Side-chain replacements in a minibinder against a Salinivibrio transcriptional regulator

The target is a transcriptional regulator from Salinivibrio.

Target sequence: MNNSLNADEMRAELAADAFVAYVRLLSLHSSDKAQAIKEIAGCTGKSEVTVRGWQKRGVQGRDNAVVMCQFAQLRGFYFGIHMLMPTEKVVARYIDIERARLGYAA

Starting binder sequence: MSEEVSEFESEKILILLQEFVKKIQSLAPTKSAEAVEFFVFRFQFLTLSKFEEYLEKNGDDDDLDTLMEELKELADEALKEFAESSS

Structure prediction before any mutation:
Amino acid sequence: MNNSLNADEMRAELAADAFVAYVRLLSLHSSDKAQAIKEIAGCTGKSEVTVRGWQKRGVQGRDNAVVMCQFAQLRGFYFGIHMLMPTEKVVARYIDIERARLGYAA
Amino acid sequence: MSEEVSEFESEKILILLQEFVKKIQSLAPTKSAEAVEFFVFRFQFLTLSKFEEYLEKNGDDDDLDTLMEELKELADEALKEFAESSS
């Protein structure tokens, strides 16, 4: 295991990035990220403060992620559960592809 | 600062993303769910980043057409990479 690239840290970073992308897609038409946060809070039943915190940690709780995937589909964009809650395989694929593309291993 | 993206511009971006997802899904039976989700995520993130750059430059119609052509080329490259991927 590479000590400079902690897998748990990479997973957390990918989850946070996925949530940020989700908010961006949800607010694509309005450019109003605050409204997007309200909509996510509404569909998950969580407070806006809790949902805003997911920008740093990624979505918390599989039930919330499932609801967000369903809500995304209703809004015309795609999120799979493993995009919002990355598995070890997703993290490994991210490392292999993005490091090669970005020259990270060079 | 509150800058609204025009409905026309955001619609074009959403359609391009939806078309990409449909093409990825047509290949999905031969690929893992994780591969499908990774390639969709990467293209969506790239598209959003380039669209935000376009908006910051106060783009016009010519700039939008150029952006859309660039994104379509990037989508084709991503689909080729996905089709050739080993899983």
């Amino acid at each position: 295991m590479n000590n400079s690239l902690n897998a748990d840290e990479m997973r957390a970073e990918l989850a946070a990035d996925a949530f940020v992308a989700y908010v961006r897609l949800l607010s694509l038409h309005s450019s109003d990220k605050a409204q997007a946060i309200k909509e996510i809070a509404g569909c998950t039943g969580k407070s806006e403060v809790t949902v805003r915190g997911w920008q740093k940690r990624g979505v918390q709780g599989r039930d919330n992620a499932v609801v967000m995937c369903q809500f995304a589909q209703l809004r015309g964009f795609y999120f799979g559960i493993h995009m919002l809650m990355p598995t070890e395989k997703v993290v490994a694929r991210y490392i292999d592809i993005e490091r090669a593309r970005l020259g990270y291993a060079a | 600062m509150s800058e609204e993206v025009s409905e026309f511009e955001s619609e074009k971006i959403l359609i391009l993303l939806q078309e990409f997802v449909k093409k990825i899904q047509s290949l999905a039976p031969t690929k893992s769910a994780e591969a499908v989700e990774f390639f969709v995520f990467r293209f969506q993130f790239l598209t959003l980043s380039k669209f935000e750059e376009y908006l910051e430059k106060n783009g016009d119609d010519d700039d939008l057409d150029t952006l859309m052509e660039e994104l379509k080329e990037l989508a084709d490259e991503a689909l080729k990479e996905f089709a050739e991927s080993s899983s």

All structures and binding changes described here are computational predictions, not laboratory measurements.

The first step makes two replacements in binder helix 1, p.Val5His and p.Glu7Gln, and leaves predicted binding about the same. Position 5 has no lasting target contact with either side chain. Gln7 gives up the packing of Glu7 against target His29, which suggests that this contact matters little. The starting sequence remains the working design.

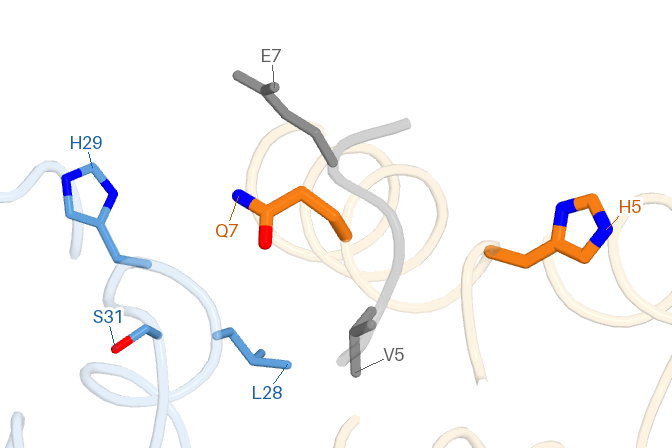
Binder p.Val5His and p.Glu7Gln with target Leu28, His29 and Ser31; old side chains are gray, new ones orange and target residues blue. Throughout, dashed lines are the polar contacts of just the one model drawn; the text counts only contacts that most of the models share.

Combining p.Glu7Arg with p.Glu34Arg is predicted to weaken binding. Glu34, in binder helix 2, lies against target Val90 and forms a salt bridge with target Lys89. Arginine may be repelled by that lysine, but the variant cannot be placed reliably on the target, and either replacement could be responsible.

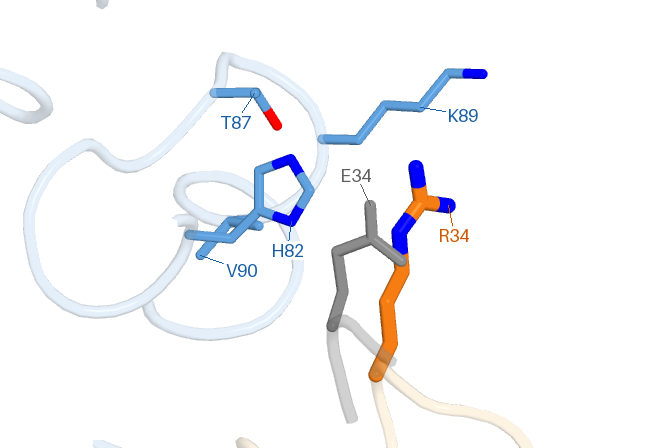
Binder p.Glu34Arg with target His82, Thr87, Lys89 and Val90.

The single replacement p.Ser49Pro weakens predicted binding. Binder Ser49 has no stable contact to lose, yet the variant has no dependable binding mode. Proline lacks a backbone amide hydrogen and probably distorts helix 2, which carries most of the interface.

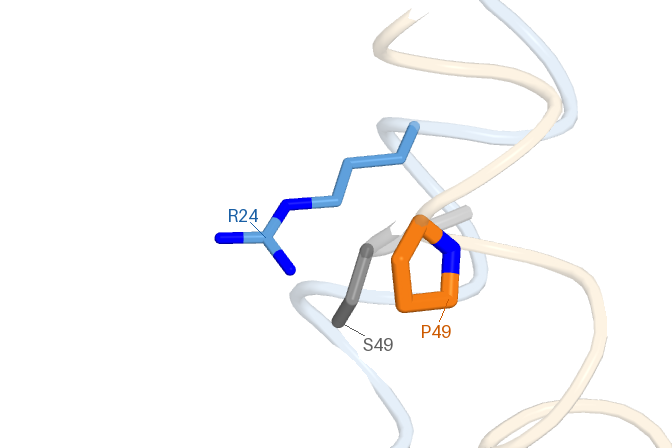
Binder p.Ser49Pro with target Arg24.

With p.Glu4Val and p.Glu52Arg, binding is expected to weaken. Binder Glu4 does not engage the target, whereas Glu52 forms a salt bridge with target Arg24. The new contacts are uncertain, but exchanging that bridge for two neighboring positive charges is the likelier cause.

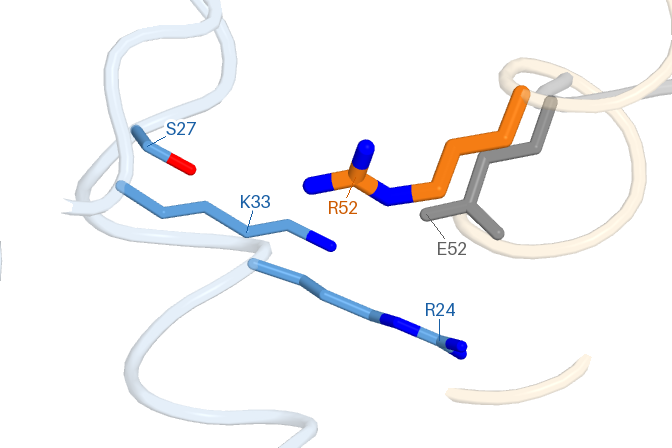
Binder p.Glu52Arg, superimposed on the working design's pose, with target Arg24, Ser27 and Lys33.

The next step pairs p.Glu4Phe with p.Leu48Lys and is predicted to weaken binding. Binder Leu48, in helix 2, rests against target Ala21, Arg24 and Leu25. Lysine would bring a positive charge onto a largely nonpolar patch beside an arginine, which may explain why no reliable complex emerges.

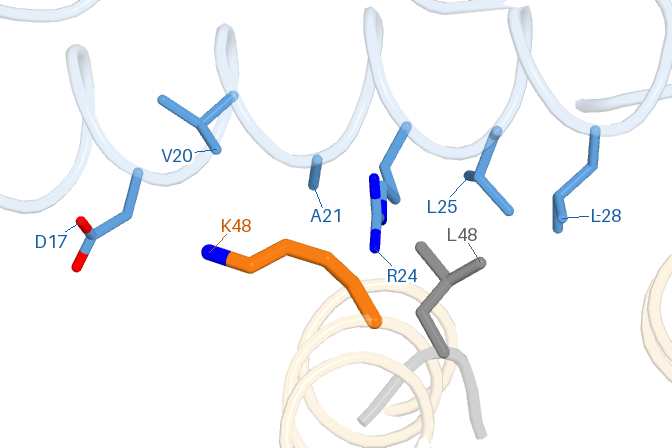
Binder p.Leu48Lys with target Ala21, Arg24, Leu25 and their neighbors.

Introducing p.Glu37His and p.Phe41Tyr weakens modelled binding. In binder helix 2, Glu37 fits against target Tyr78, Gly80, His82 and Met83 and hydrogen-bonds to the His82 backbone, while Phe41 meets target Asp17, Ala18 and Met83. A rigid imidazole may fit the first site poorly, and an added hydroxyl may crowd the second. The variant's placement is too uncertain to tell.

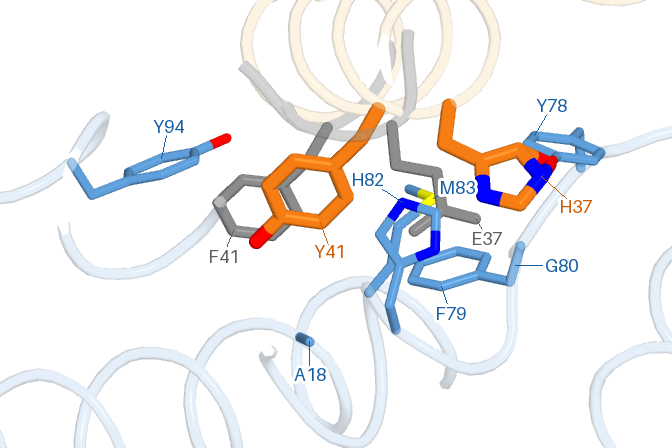
Binder p.Glu37His and p.Phe41Tyr with target residues including Ala18, Tyr78, His82 and Met83.

Together, p.Glu34Ser and p.Glu52Leu are predicted to weaken binding. They remove the salt bridges to target Lys89 and Arg24, leaving the binder without a well-defined position. Neither adds a positive charge, so losing these glutamates appears costly even without repulsion.

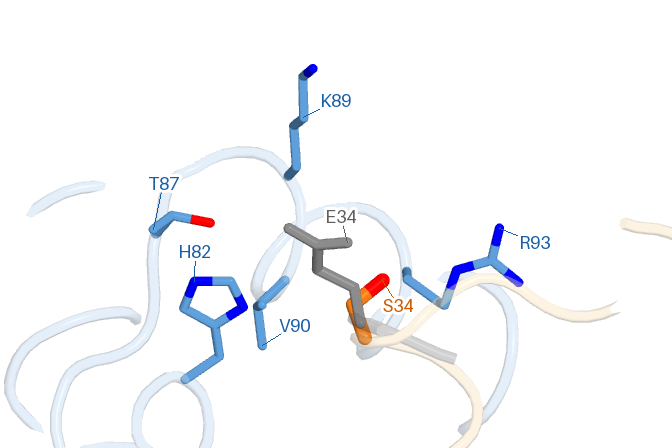
Binder p.Glu34Ser with target His82, Thr87, Lys89, Val90 and Arg93.

After p.Ser10Lys and p.Gln18Ala in helix 1, predicted binding is essentially unchanged. Lys10 keeps the contact with target Leu28 and adds a hydrogen bond to the backbone of target Ser30, and binder Glu52 gains a salt bridge with target Lys33. Ala18 loses the hydrogen bond to the backbone of target Gly76. Gains and losses may cancel, and the pair is not kept.

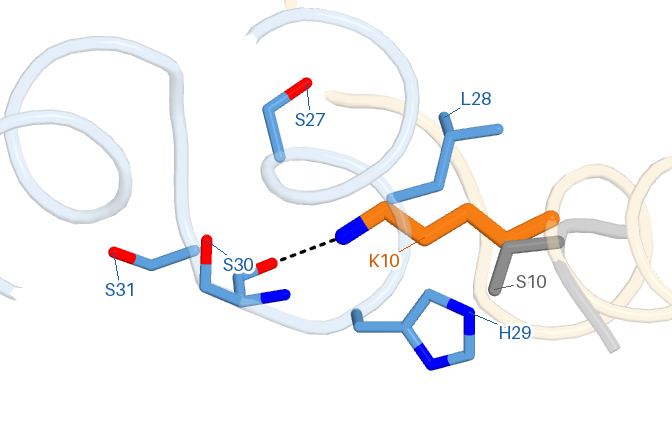
Binder p.Ser10Lys with target Ser27 through Ser31.

A step combining p.Ala35Tyr and p.Glu52Lys weakens computed binding. Binder Ala35 only grazes target Arg93, and the new side chains cannot be located with confidence. Lysine cannot preserve the bridge to target Arg24, a plausible cause, although the bulk of tyrosine may also contribute.

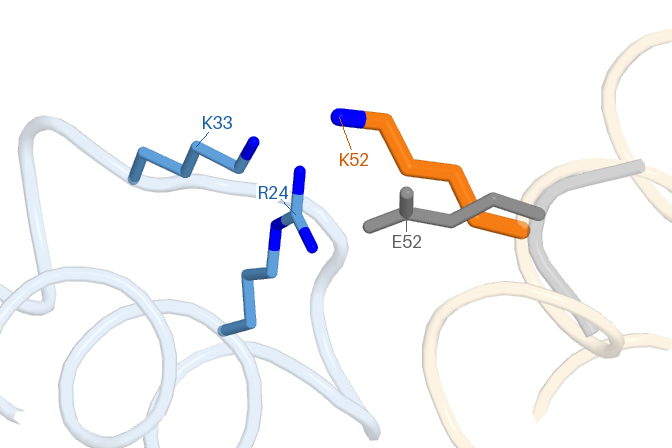
Binder p.Glu52Lys, superimposed on the working design's pose, with target Arg24 and Lys33.

The single replacement p.Phe45Lys is predicted to strengthen binding greatly. Phe45, in binder helix 2, makes no persistent target contact, whereas Lys45 forms a salt bridge with target Asp17. Binder Phe41 also gains packing against target Phe79. The benefit probably comes from giving an available carboxylate an oppositely charged partner. This variant becomes the working design.

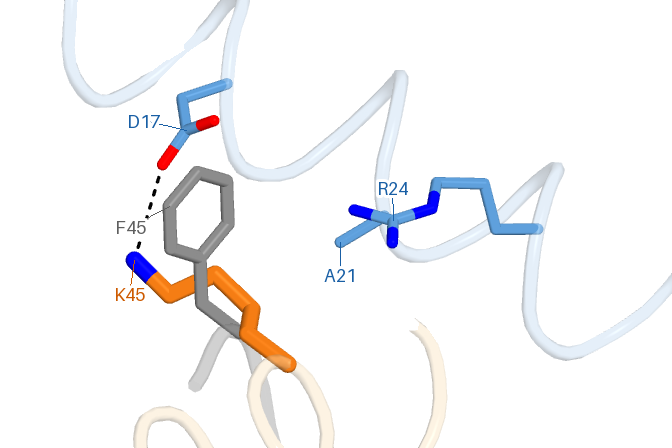
Binder p.Phe45Lys with target Asp17, Ala21 and Arg24.

Adding p.Phe8Glu has no appreciable effect on predicted binding. Neither side chain at this helix 1 position engages the target, which probably explains why so large a chemical change is tolerated. The working design retains Phe8.

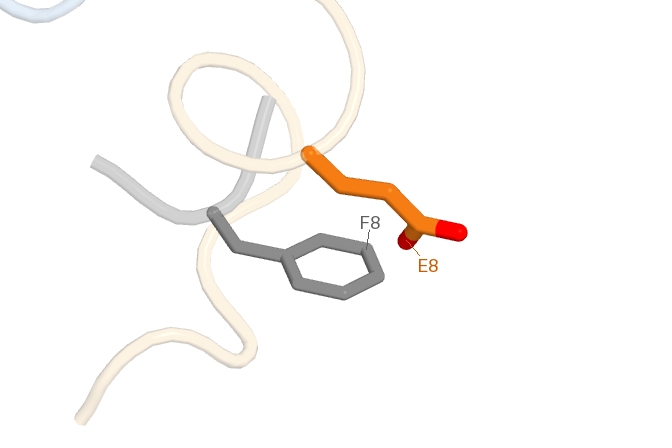
Binder p.Phe8Glu, with no target residue near enough to draw.

With p.Glu52Val and p.Ser87Ala, modelled binding weakens sharply. The binder's terminal residue 87 just brushes target Arg93 both before and after, while Val52 loses the salt bridge to target Arg24 and makes no lasting contact in its place. The lost bridge is therefore the more likely cause.

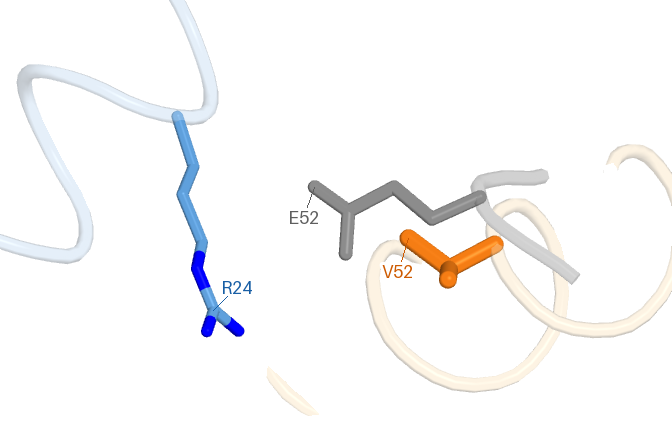
Binder p.Glu52Val with target Arg24.

The pair p.Glu34Asp and p.Leu48Met is predicted to weaken binding substantially. Asp34 still touches target Val90 and adds a hydrogen bond to target His82, while Met48 keeps target Arg24 and Leu25 and also reaches Leu28. These contacts do not explain the loss, and they show that a longer set of contacts need not mean a better prediction.

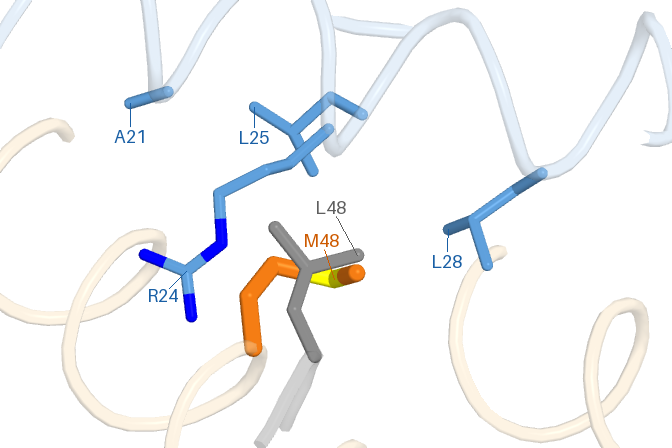
Binder p.Leu48Met with target Ala21, Arg24, Leu25 and Leu28.

Making p.Glu37Leu and p.Glu52Phe together greatly weakens predicted binding. In the working design, Glu37 hydrogen-bonds to target Tyr78 and Glu52 pairs with target Arg24. Nonpolar side chains can supply neither interaction, which may be why the variant has no trustworthy docked structure.

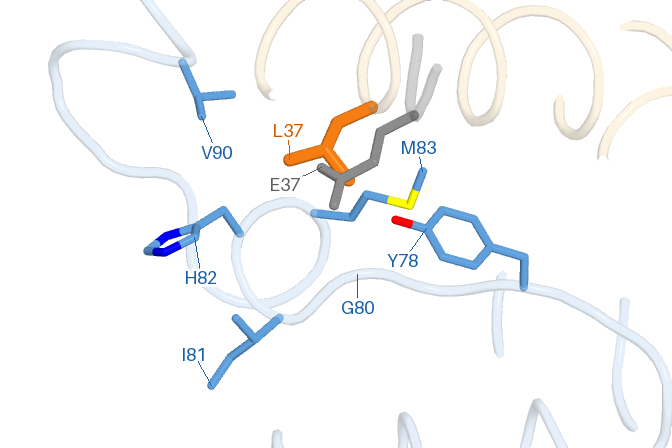
Binder p.Glu37Leu with target Tyr78, Gly80 through Met83, and Val90.

The combination of p.Glu37Gln and p.Val40Ile is predicted to strengthen binding. Gln37 keeps the glutamate's packing and its hydrogen bond to target Tyr78, and adds hydrogen bonds to the backbone of target Ile81, His82 and Met83. An amide both donates and accepts hydrogen bonds, which may suit this backbone better than a carboxylate. The slightly larger Ile40 touches target Met83 as well as Tyr78. Their contributions cannot be separated, and both enter the working design.

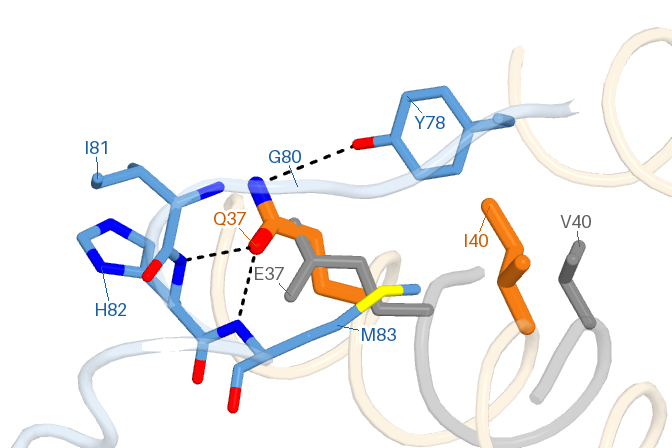
Binder p.Glu37Gln and p.Val40Ile with target Tyr78 and Gly80 through Met83.

Introducing p.Leu14Arg and p.Phe41Leu strengthens computed binding. Arg14, in binder helix 1, stays against target Leu28 but leaves His29. Leu41 retains target Ala18, Phe79 and Met83 while releasing Asp17 and Ala21. Binder Lys45 now packs against target Ala21, and binder Ser49 hydrogen-bonds to target Arg24. The smaller leucine may let helix 2 settle more favorably, though Arg14 could share the credit. Both are carried forward.

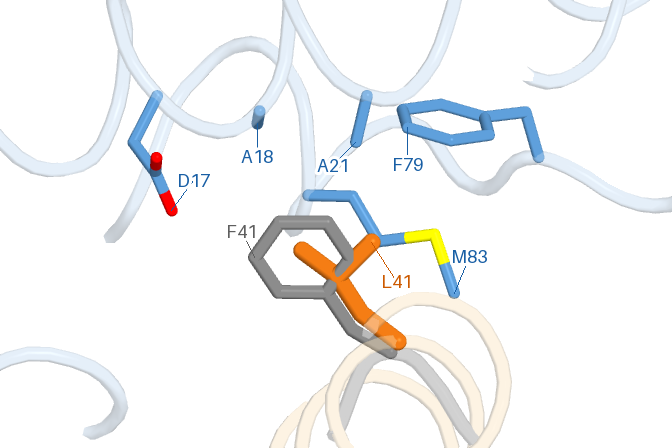
Binder p.Phe41Leu with target Asp17, Ala18, Ala21, Phe79 and Met83.

With p.Glu34Gln and p.Lys45His, binding is predicted to weaken markedly. Gln34 loses contact with target Lys89. His45 still touches target Asp17 but loses the salt bridge and the packing against Ala21. Hydrogen bonds from binder Ser10 and Ser49 also disappear, although binder Arg42 and Leu48 gain contacts. Histidine, shorter and mostly uncharged, is probably a poor substitute for lysine, but its effect is not isolated. Neither replacement is kept.

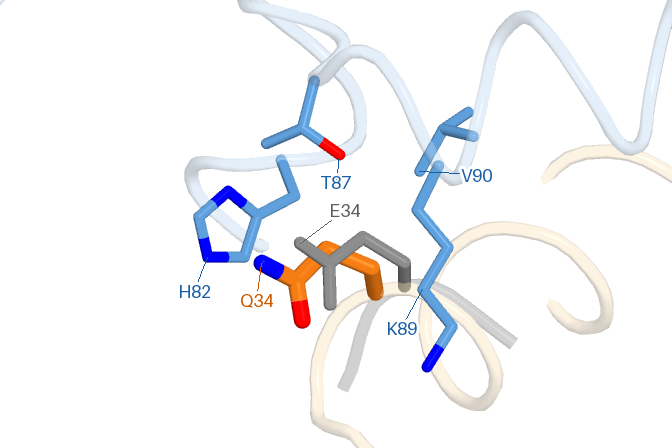
Binder p.Glu34Gln with target His82, Thr87, Lys89 and Val90.

The best design overall carries p.Leu14Arg, p.Glu37Gln, p.Val40Ile, p.Phe41Leu and p.Phe45Lys. It is predicted to bind far more strongly than the starting design, and its interface is modelled with confidence.

Final binder sequence: MSEEVSEFESEKIRILLQEFVKKIQSLAPTKSAEAVQFFILRFQKLTLSKFEEYLEKNGDDDDLDTLMEELKELADEALKEFAESSS

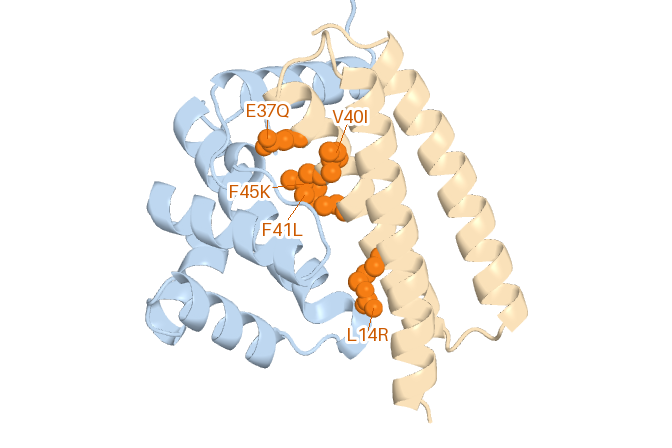
The whole final complex, with the target pale blue, the binder pale orange and side chains that differ from the start as orange spheres.

Against this target, the predictions favor a binder whose helix 2 offers complementary charges: lysine at 45 for target Asp17 and glutamate at 52 for target Arg24. Lys45 is the only gain traced to a single replacement. Every variant that replaces binder Glu52, Glu34 or Leu48 fares worse, though always alongside a second change. This supports also keeping Glu34 beside target Lys89 and Val90, and Leu48 against target Arg24, Leu25 and Leu28.

The predictions further favor glutamine at binder position 37, bonding to target Tyr78 and the Ile81 to Met83 backbone, with aliphatic Ile40 and Leu41 around target Met83. Binder Phe38, never varied, covers target Arg93, Tyr94 and Ile97, while helix 1 contributes contacts at target Leu28, Gly76 and Tyr78 and appears more tolerant of change. The changes to avoid, on this computed evidence, are proline within helix 2, positive charge at 34, 48 or 52, nonpolar side chains at 37 or 52, and loss of the lysine at 45.